Scientist: A lysine stands out on a loop of this target, an acyltransferase from Micrococcales, right beside an aspartate.

The target sequence is: MEHRAPVFQNEGTIHFGDRAEFSGAEARSFIRAIGGAVIEVGNRSYMNSGVTLTAVERIVIGDDVKLGSFVAISDYGSHELFAGSGIVRAPVVIGNNVWIGRGSFVMPGVTIGDNSVIGAGSVVTKDIPANSVAFGSPARVTKTLPETSAPRR

The starting nanobody is: DVQLQESGGGSVQAGGSLTLSCTASGLDSNDFAMGWYRQAPGKERELIATIGSIDYPYYKDSVQGRFIITRDNTGDNTKSTVTLQMNRLKPEDTAVYYCNTYDHDTRTHTWGQGTRVTVSS

Predicted starting complex, target first:
Amino acid sequence: MEHRAPVFQNEGTIHFGDRAEFSGAEARSFIRAIGGAVIEVGNRSYMNSGVTLTAVERIVIGDDVKLGSFVAISDYGSHELFAGSGIVRAPVVIGNNVWIGRGSFVMPGVTIGDNSVIGAGSVVTKDIPANSVAFGSPARVTKTLPETSAPRR
Amino acid sequence: DVQLQESGGGSVQAGGSLTLSCTASGLDSNDFAMGWYRQAPGKERELIATIGSIDYPYYKDSVQGRFIITRDNTGDNTKSTVTLQMNRLKPEDTAVYYCNTYDHDTRTHTWGQGTRVTVSS
Repeated sequence: MEHRAPVFQNEGTIHFGDRAEFSGAEARSFIRAIGGAVIEVGNRSYMNSGVTLTAVERIVIGDDVKLGSFVAISDYGSHELFAGSGIVRAPVVIGNNVWIGRGSFVMPGVTIGDNSVIGAGSVVTKDIPANSVAFGSPARVTKTLPETSAPRR
Repeated sequence: DVQLQESGGGSVQAGGSLTLSCTASGLDSNDFAMGWYRQAPGKERELIATIGSIDYPYYKDSVQGRFIITRDNTGDNTKSTVTLQMNRLKPEDTAVYYCNTYDHDTRTHTWGQGTRVTVSS
């Protein structure tokens, strides 16, 4: 099996916690911090093939997160929506023990609470509460998971 | 349109505390993020804390454990107040602090006018 390392383009800070893992079996992942941006990924988190993290401000990903193949997370939009604002940007925060299914997009400004699961092929445009299952384009919460009292790792 | 009313701020000695408050009004839901950015002289504006509609706070590392963000919404969702309690302040916390909202539907920010915080050695 061929494993290809992620491509890092770091003009700011990119930090990975202990035992973070990557797969490049299908395609290399791209991790880009532009213009002093910050990308943080917590301990034991896993990124499958072809994951794209692109930040112009901040993307924060907690511990024990699993990102499926071709998940894309961006804290900015590609076009200005209003005159005088420049690139629209809003930080992305992903909690601990979150599972994001293959091919999903996480839009700027989204917070995903702890222990939540995002179904494959979803477009997450709004906050997702903790202990929730959401899917769709746009993603909707469809199920609540049992609340966990265990410490997050 | 969304309007932001900021209050708090001022001067304090290192080790002191200050509380900033920001009330967003003119809302038709509470489905948006709120937060605080700051800008020191000669530096770019930086995010220091956010809290989404799901009551999930995020803090920049340098303020984690010292700053506490909380959010309170009116029952009819026409107003939302975010509070930043700043404890154990340091001279490097000196900046203009800006309240911010981010509307997920329009993908637009609304900014406060800024509140000056000065921390003396």

Colleague: Numbering runs sequentially along each chain. That lysine is the target's Lys126, and it forms salt bridges with the binder's Asp31 and Asp105. Every structure and every shift in binding here is computed rather than measured.

Scientist: Each step alters the incumbent, the best binder so far. What does His104 to Thr do in CDR3?

Colleague: It is expected to reduce affinity sharply. Histidine rests against the target's Gly109 and Lys126; with threonine, no reliable binding arrangement emerges. The short, branched side chain probably cannot fill that space.

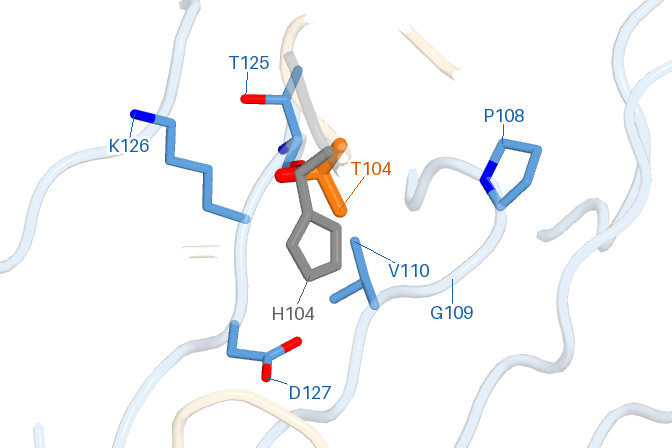
His104 to Thr near the target's Gly109 and Lys126, with the old side chain gray, the new one orange and target residues blue. In every panel, a dashed line is a polar contact in that particular model; the description keeps to bonds found in a majority of the models.

Scientist: And Thr50 to Gly in CDR2?

Colleague: The modelled interface deteriorates. Threonine only grazes the target's Pro91 and Val93, but without it the binder's Tyr58 trades the target's Arg58 and Val60 for Pro91. Thr50 may hold that ring in place.

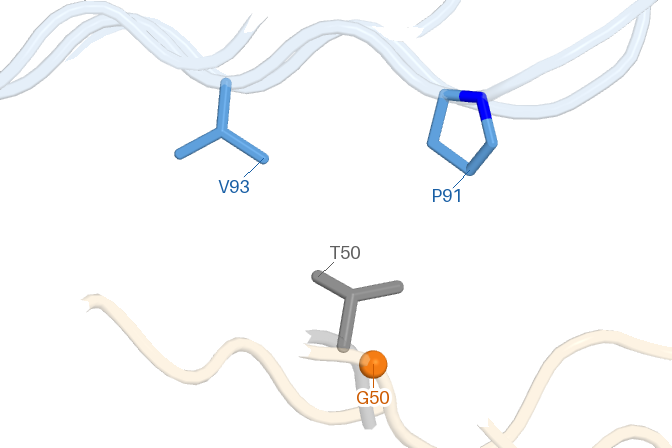
Thr50 to Gly beside the target's Pro91 and Val93.

Scientist: What about Asn30 to Asp in CDR1, with Thr106 to Ser in CDR3?

Colleague: The pair is predicted to be harmless, though not an improvement. Neither residue at 30 engages the target, and Thr106 only brushes its Leu81, so little is lost.

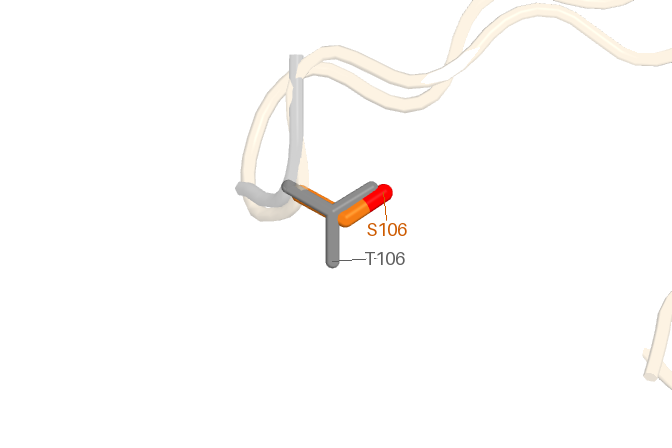
Thr106 to Ser, with no target residue near enough to draw.

Scientist: Next door, Arg107 to Asn?

Colleague: That variant is predicted to bind more weakly. Asparagine settles against the target's Val88 but gives up arginine's light contacts with Leu81, Met107 and Pro108. Reach may matter here.

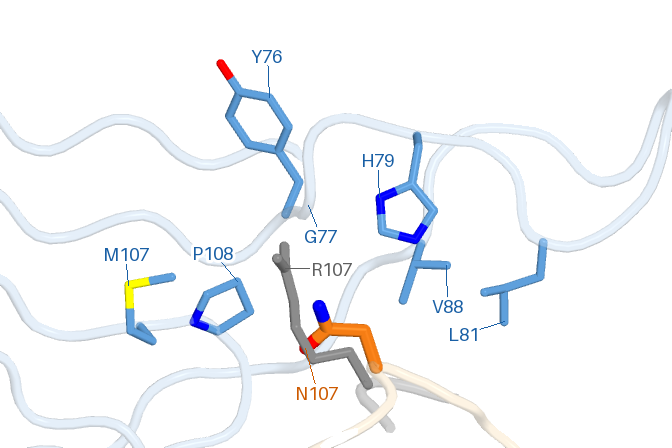
Arg107 to Asn among the target's Leu81, Val88, Met107 and Pro108.

Scientist: How does Gly52 to Ser fare in CDR2?

Colleague: It is expected to enhance affinity, and joins the incumbent. Glycine merely skims the target's Asp127, whereas serine sits against Thr111, apparently filling a small gap.

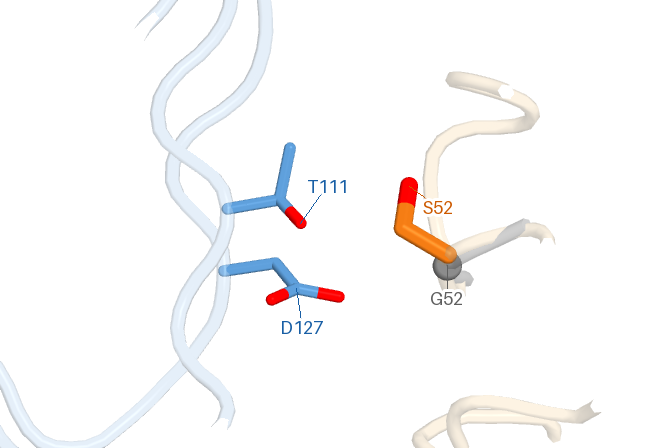
Gly52 to Ser beside the target's Thr111 and Asp127.

Scientist: In the same loop, Ser53 to Phe with Tyr56 to Phe?

Colleague: Together they are predicted to be very harmful, leaving no dependable pose. Ser53 hydrogen-bonds to the target's Asp127, and Tyr56 to its Asp114. Both changes remove a hydroxyl facing a carboxylate, and either could be responsible.

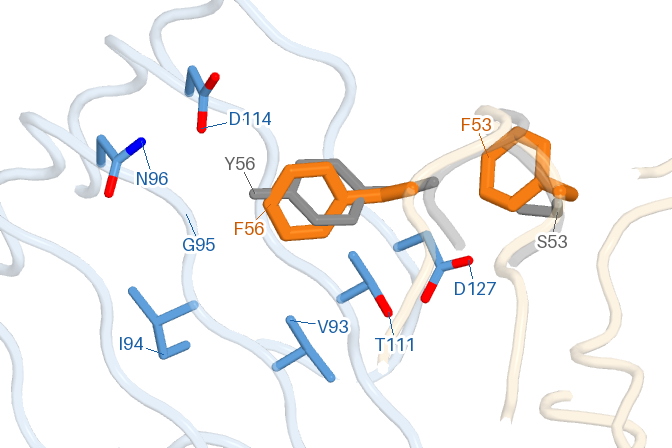
Ser53 to Phe and Tyr56 to Phe near the target's Val93, Thr111, Asp114 and Asp127.

Scientist: What of Tyr102 to Ile in CDR3?

Colleague: The modelled interface deteriorates badly. Tyrosine covers the target's Ala90 and Gly109 and hydrogen-bonds to the Pro108 backbone. Isoleucine keeps only Ala90, suggesting this surface suits a long, flat side chain.

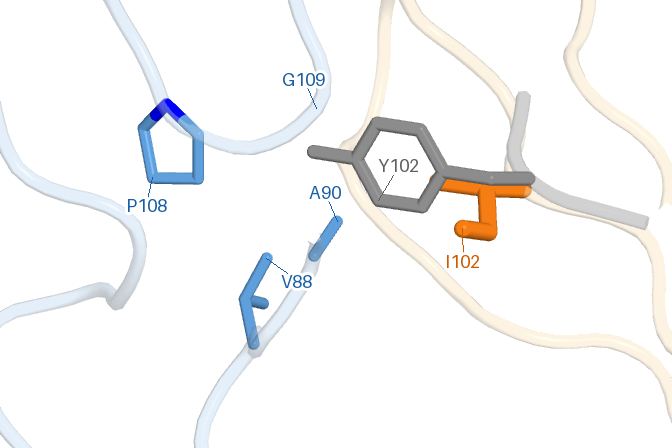
Tyr102 to Ile near the target's Ala90, Pro108 and Gly109.

Scientist: And Tyr102 to Met, with Tyr58 to Gly in CDR2?

Colleague: This is expected to reduce affinity greatly. Methionine retains the target's Ala90 and Gly109 without the hydrogen bond, while glycine abandons its Arg58, Val60 and Val93. The two losses cannot be separated.

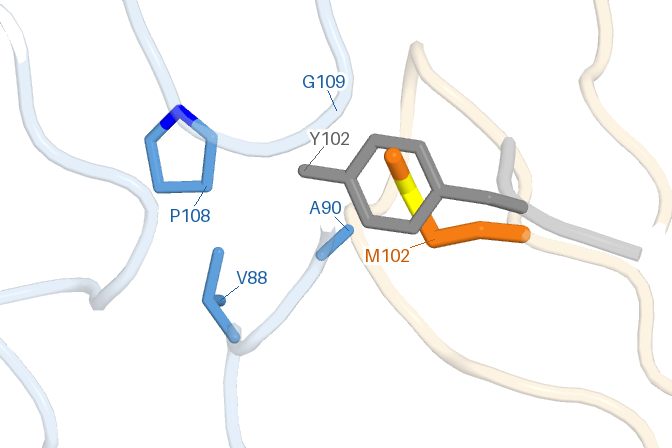
Tyr102 to Met near the target's Ala90, Pro108 and Gly109.

Scientist: Back in CDR2, Ser52 to Arg?

Colleague: The binder is predicted to bind far more weakly, with no credible placement. Serine's spot against the target's Thr111 probably has too little room for arginine.

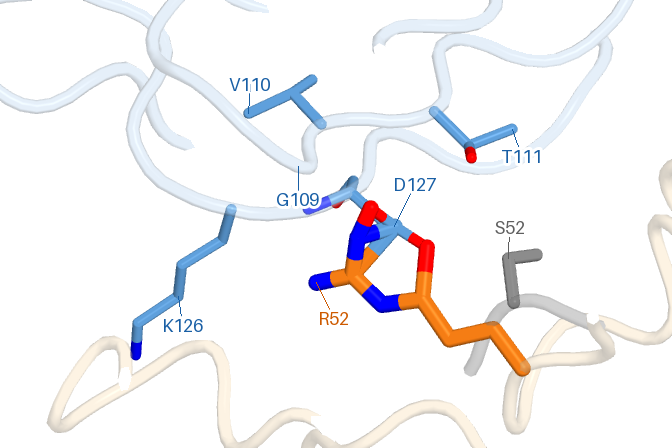
Ser52 to Arg near the target's Thr111, Lys126 and Asp127.

Scientist: What about Asp103 to Ser and His109 to Asn, both in CDR3?

Colleague: The modelled interface improves, and both are carried forward. Asn109 keeps histidine's hydrogen bond to the target's Arg89 backbone and adds packing against Val88 and Arg89. The binder's framework residues Tyr37 and Trp111 also close onto that arginine. Position 103 makes no lasting contact either way, but removing its charge could contribute.

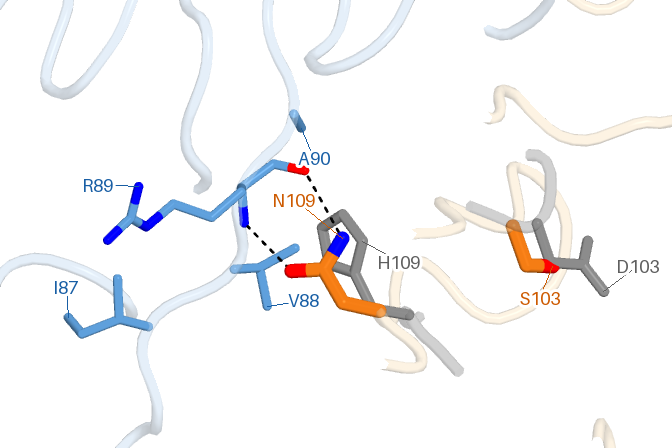
His109 to Asn and Asp103 to Ser near the target's Val88, Arg89 and Ala90.

Scientist: Then Ser52 to Ile with Tyr102 to Thr?

Colleague: They are predicted to be severely harmful, and no convincing complex forms. Isoleucine may crowd the target's Thr111, while threonine probably cannot span tyrosine's patch on Val88, Ala90, Pro108 and Gly109.

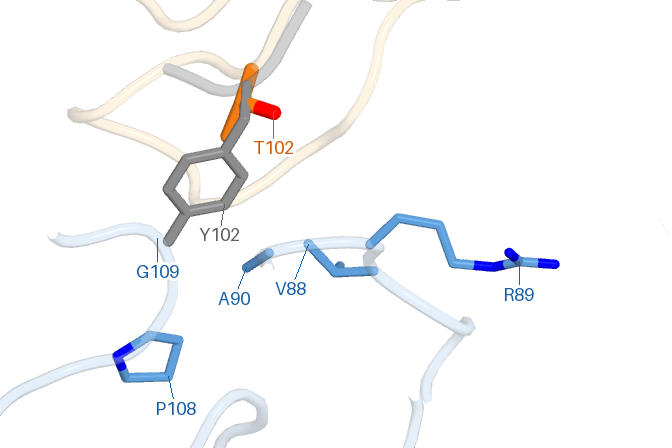
Tyr102 to Thr, laid onto the earlier pose, near the target's Val88, Ala90, Pro108 and Gly109.

Scientist: How about Tyr58 to Trp with Asn109 to Asp?

Colleague: Affinity is expected to fall steeply. Tryptophan still covers the target's Arg58, Val60 and Val93 but loses the hydrogen bond to Arg58. Aspartate cannot donate a hydrogen bond and loses the one to the target's Arg89 backbone, while the binder's Tyr37 and Trp111 leave that arginine. Either change may be at fault.

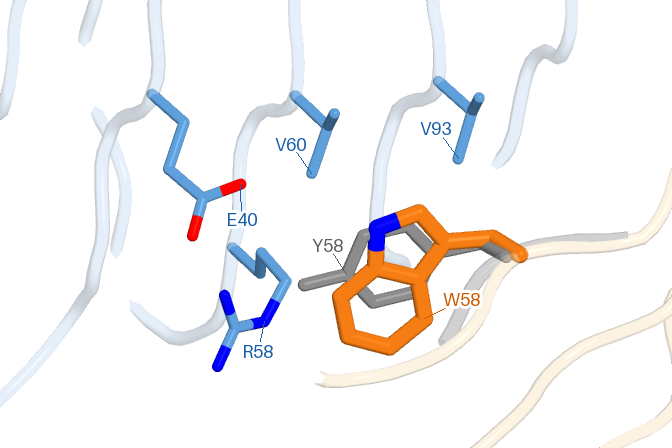
Tyr58 to Trp near the target's Glu40, Arg58, Val60 and Val93.

Scientist: And Asp31 to Ser in CDR1, with Asn109 to Arg?

Colleague: Predicted binding is essentially unchanged, so the incumbent stays. Serine surrenders the salt bridge to the target's Lys126. Arginine forms one with its Glu57 and keeps the Arg89 backbone bond, though packing there is lost. Gains and losses may cancel.

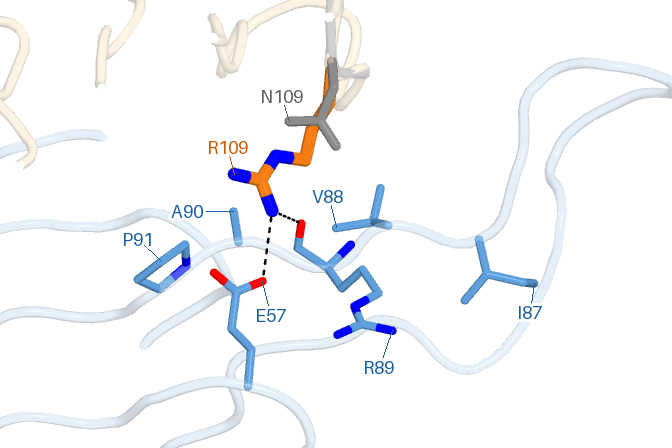
Asn109 to Arg near the target's Glu57, Val88 and Arg89.

Scientist: What happens with Tyr58 to Met and His104 to Leu?

Colleague: This design is predicted to bind more tightly and becomes the incumbent. Methionine drops the hydrogen bond to the target's Arg58 but keeps tyrosine's packing and adds Pro91. Leucine exchanges a hydrogen bond to the target's Asp127 for contact with Val110 and Lys126, retaining Gly109. The binder's Arg107 also gains a bond to the target's Pro108 backbone. Better nonpolar fit plausibly outweighs the lost bonds, though neither change can take sole credit.

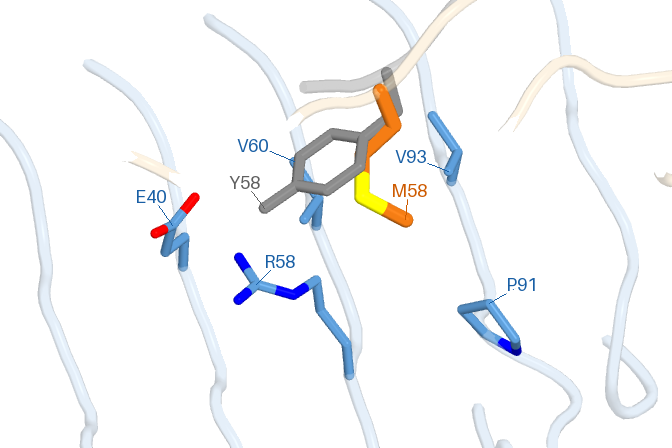
Tyr58 to Met among the target's Arg58, Val60, Pro91 and Val93.

Scientist: And Tyr56 to Val with Leu104 to Phe?

Colleague: The modelled interface deteriorates. Phenylalanine keeps leucine's contacts and adds the target's Asp127. Valine holds only the target's Thr111, losing Val93, Gly95, Gly113 and the Asp114 hydrogen bond. That makes valine the likelier cause, though it is not tested alone.

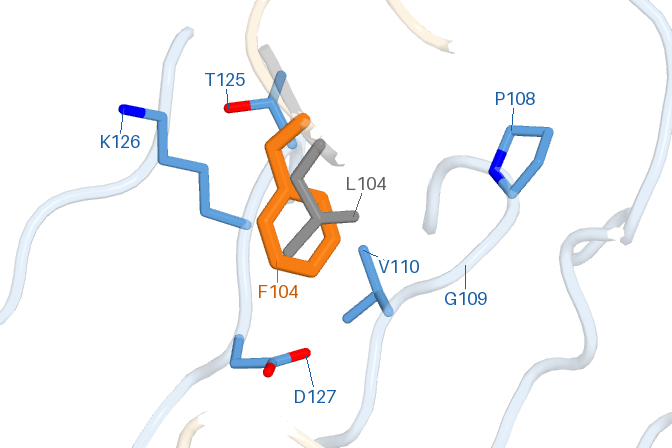
Leu104 to Phe near the target's Gly109, Val110, Lys126 and Asp127.

Scientist: What about Ser52 to Ile with Tyr102 to Phe?

Colleague: The pair is expected to reduce affinity drastically, with no trustworthy pose. Phenylalanine preserves the ring that lies on the target's Val88, Ala90 and Gly109, so crowding by isoleucine at Thr111 is the stronger suspect. The missing hydroxyl could matter too.

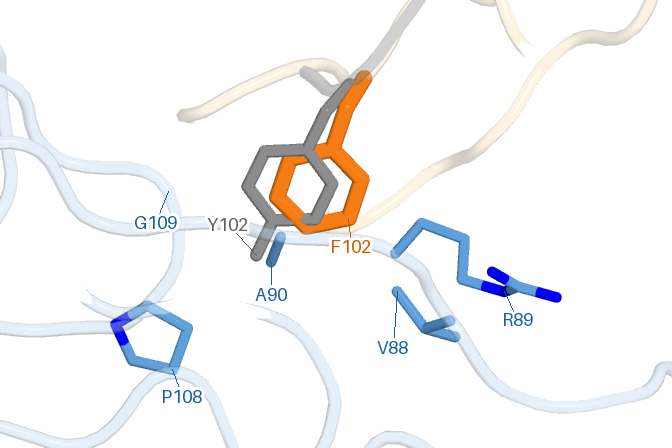
Tyr102 to Phe, laid onto the earlier pose, near the target's Val88, Ala90 and Gly109.

Scientist: Which design comes out best?

Colleague: The one combining Gly52 to Ser, Tyr58 to Met, Asp103 to Ser, His104 to Leu and His109 to Asn. It is predicted to bind far more tightly than the start, with a confidently modelled interface.

Its sequence is: DVQLQESGGGSVQAGGSLTLSCTASGLDSNDFAMGWYRQAPGKERELIATISSIDYPMYKDSVQGRFIITRDNTGDNTKSTVTLQMNRLKPEDTAVYYCNTYSLDTRTNTWGQGTRVTVSS

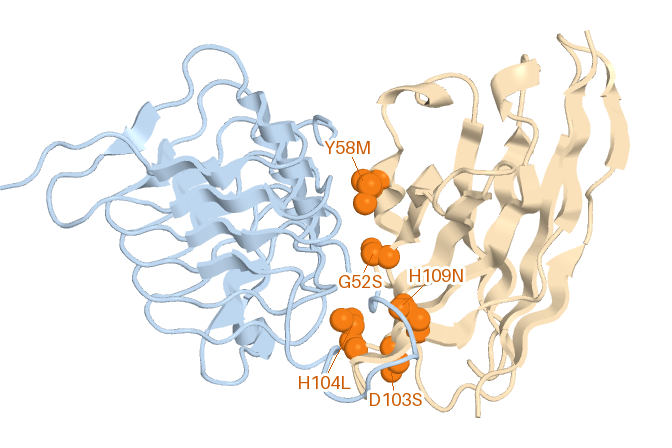
The final complex, with the target pale blue, the binder pale orange and side chains differing from the start as orange spheres.

Scientist: So what does this target want from a binder?

Colleague: In CDR2, the predictions favor a small serine at 52 against the target's Thr111, with Ser53 and Tyr56 offering hydroxyls to its Asp127 and Asp114. They favor keeping Thr50, and a flexible, nonpolar methionine at 58 over the target's Val60, Pro91 and Val93.

In CDR3, they favor tyrosine at 102 across the target's Ala90 and Gly109, leucine at 104 by its Val110, a long arginine at 107, and a hydrogen-bond donor at 109 for its Arg89 backbone. The binder's Asp31 and Asp105 remain paired with the target's Lys126.

They disfavor bulk at 52, glycine at 50, and side chains branched close to the backbone at 102 or 104. Valine at 56, glycine or tryptophan at 58 and aspartate at 109 also look risky, though each appears only alongside another change.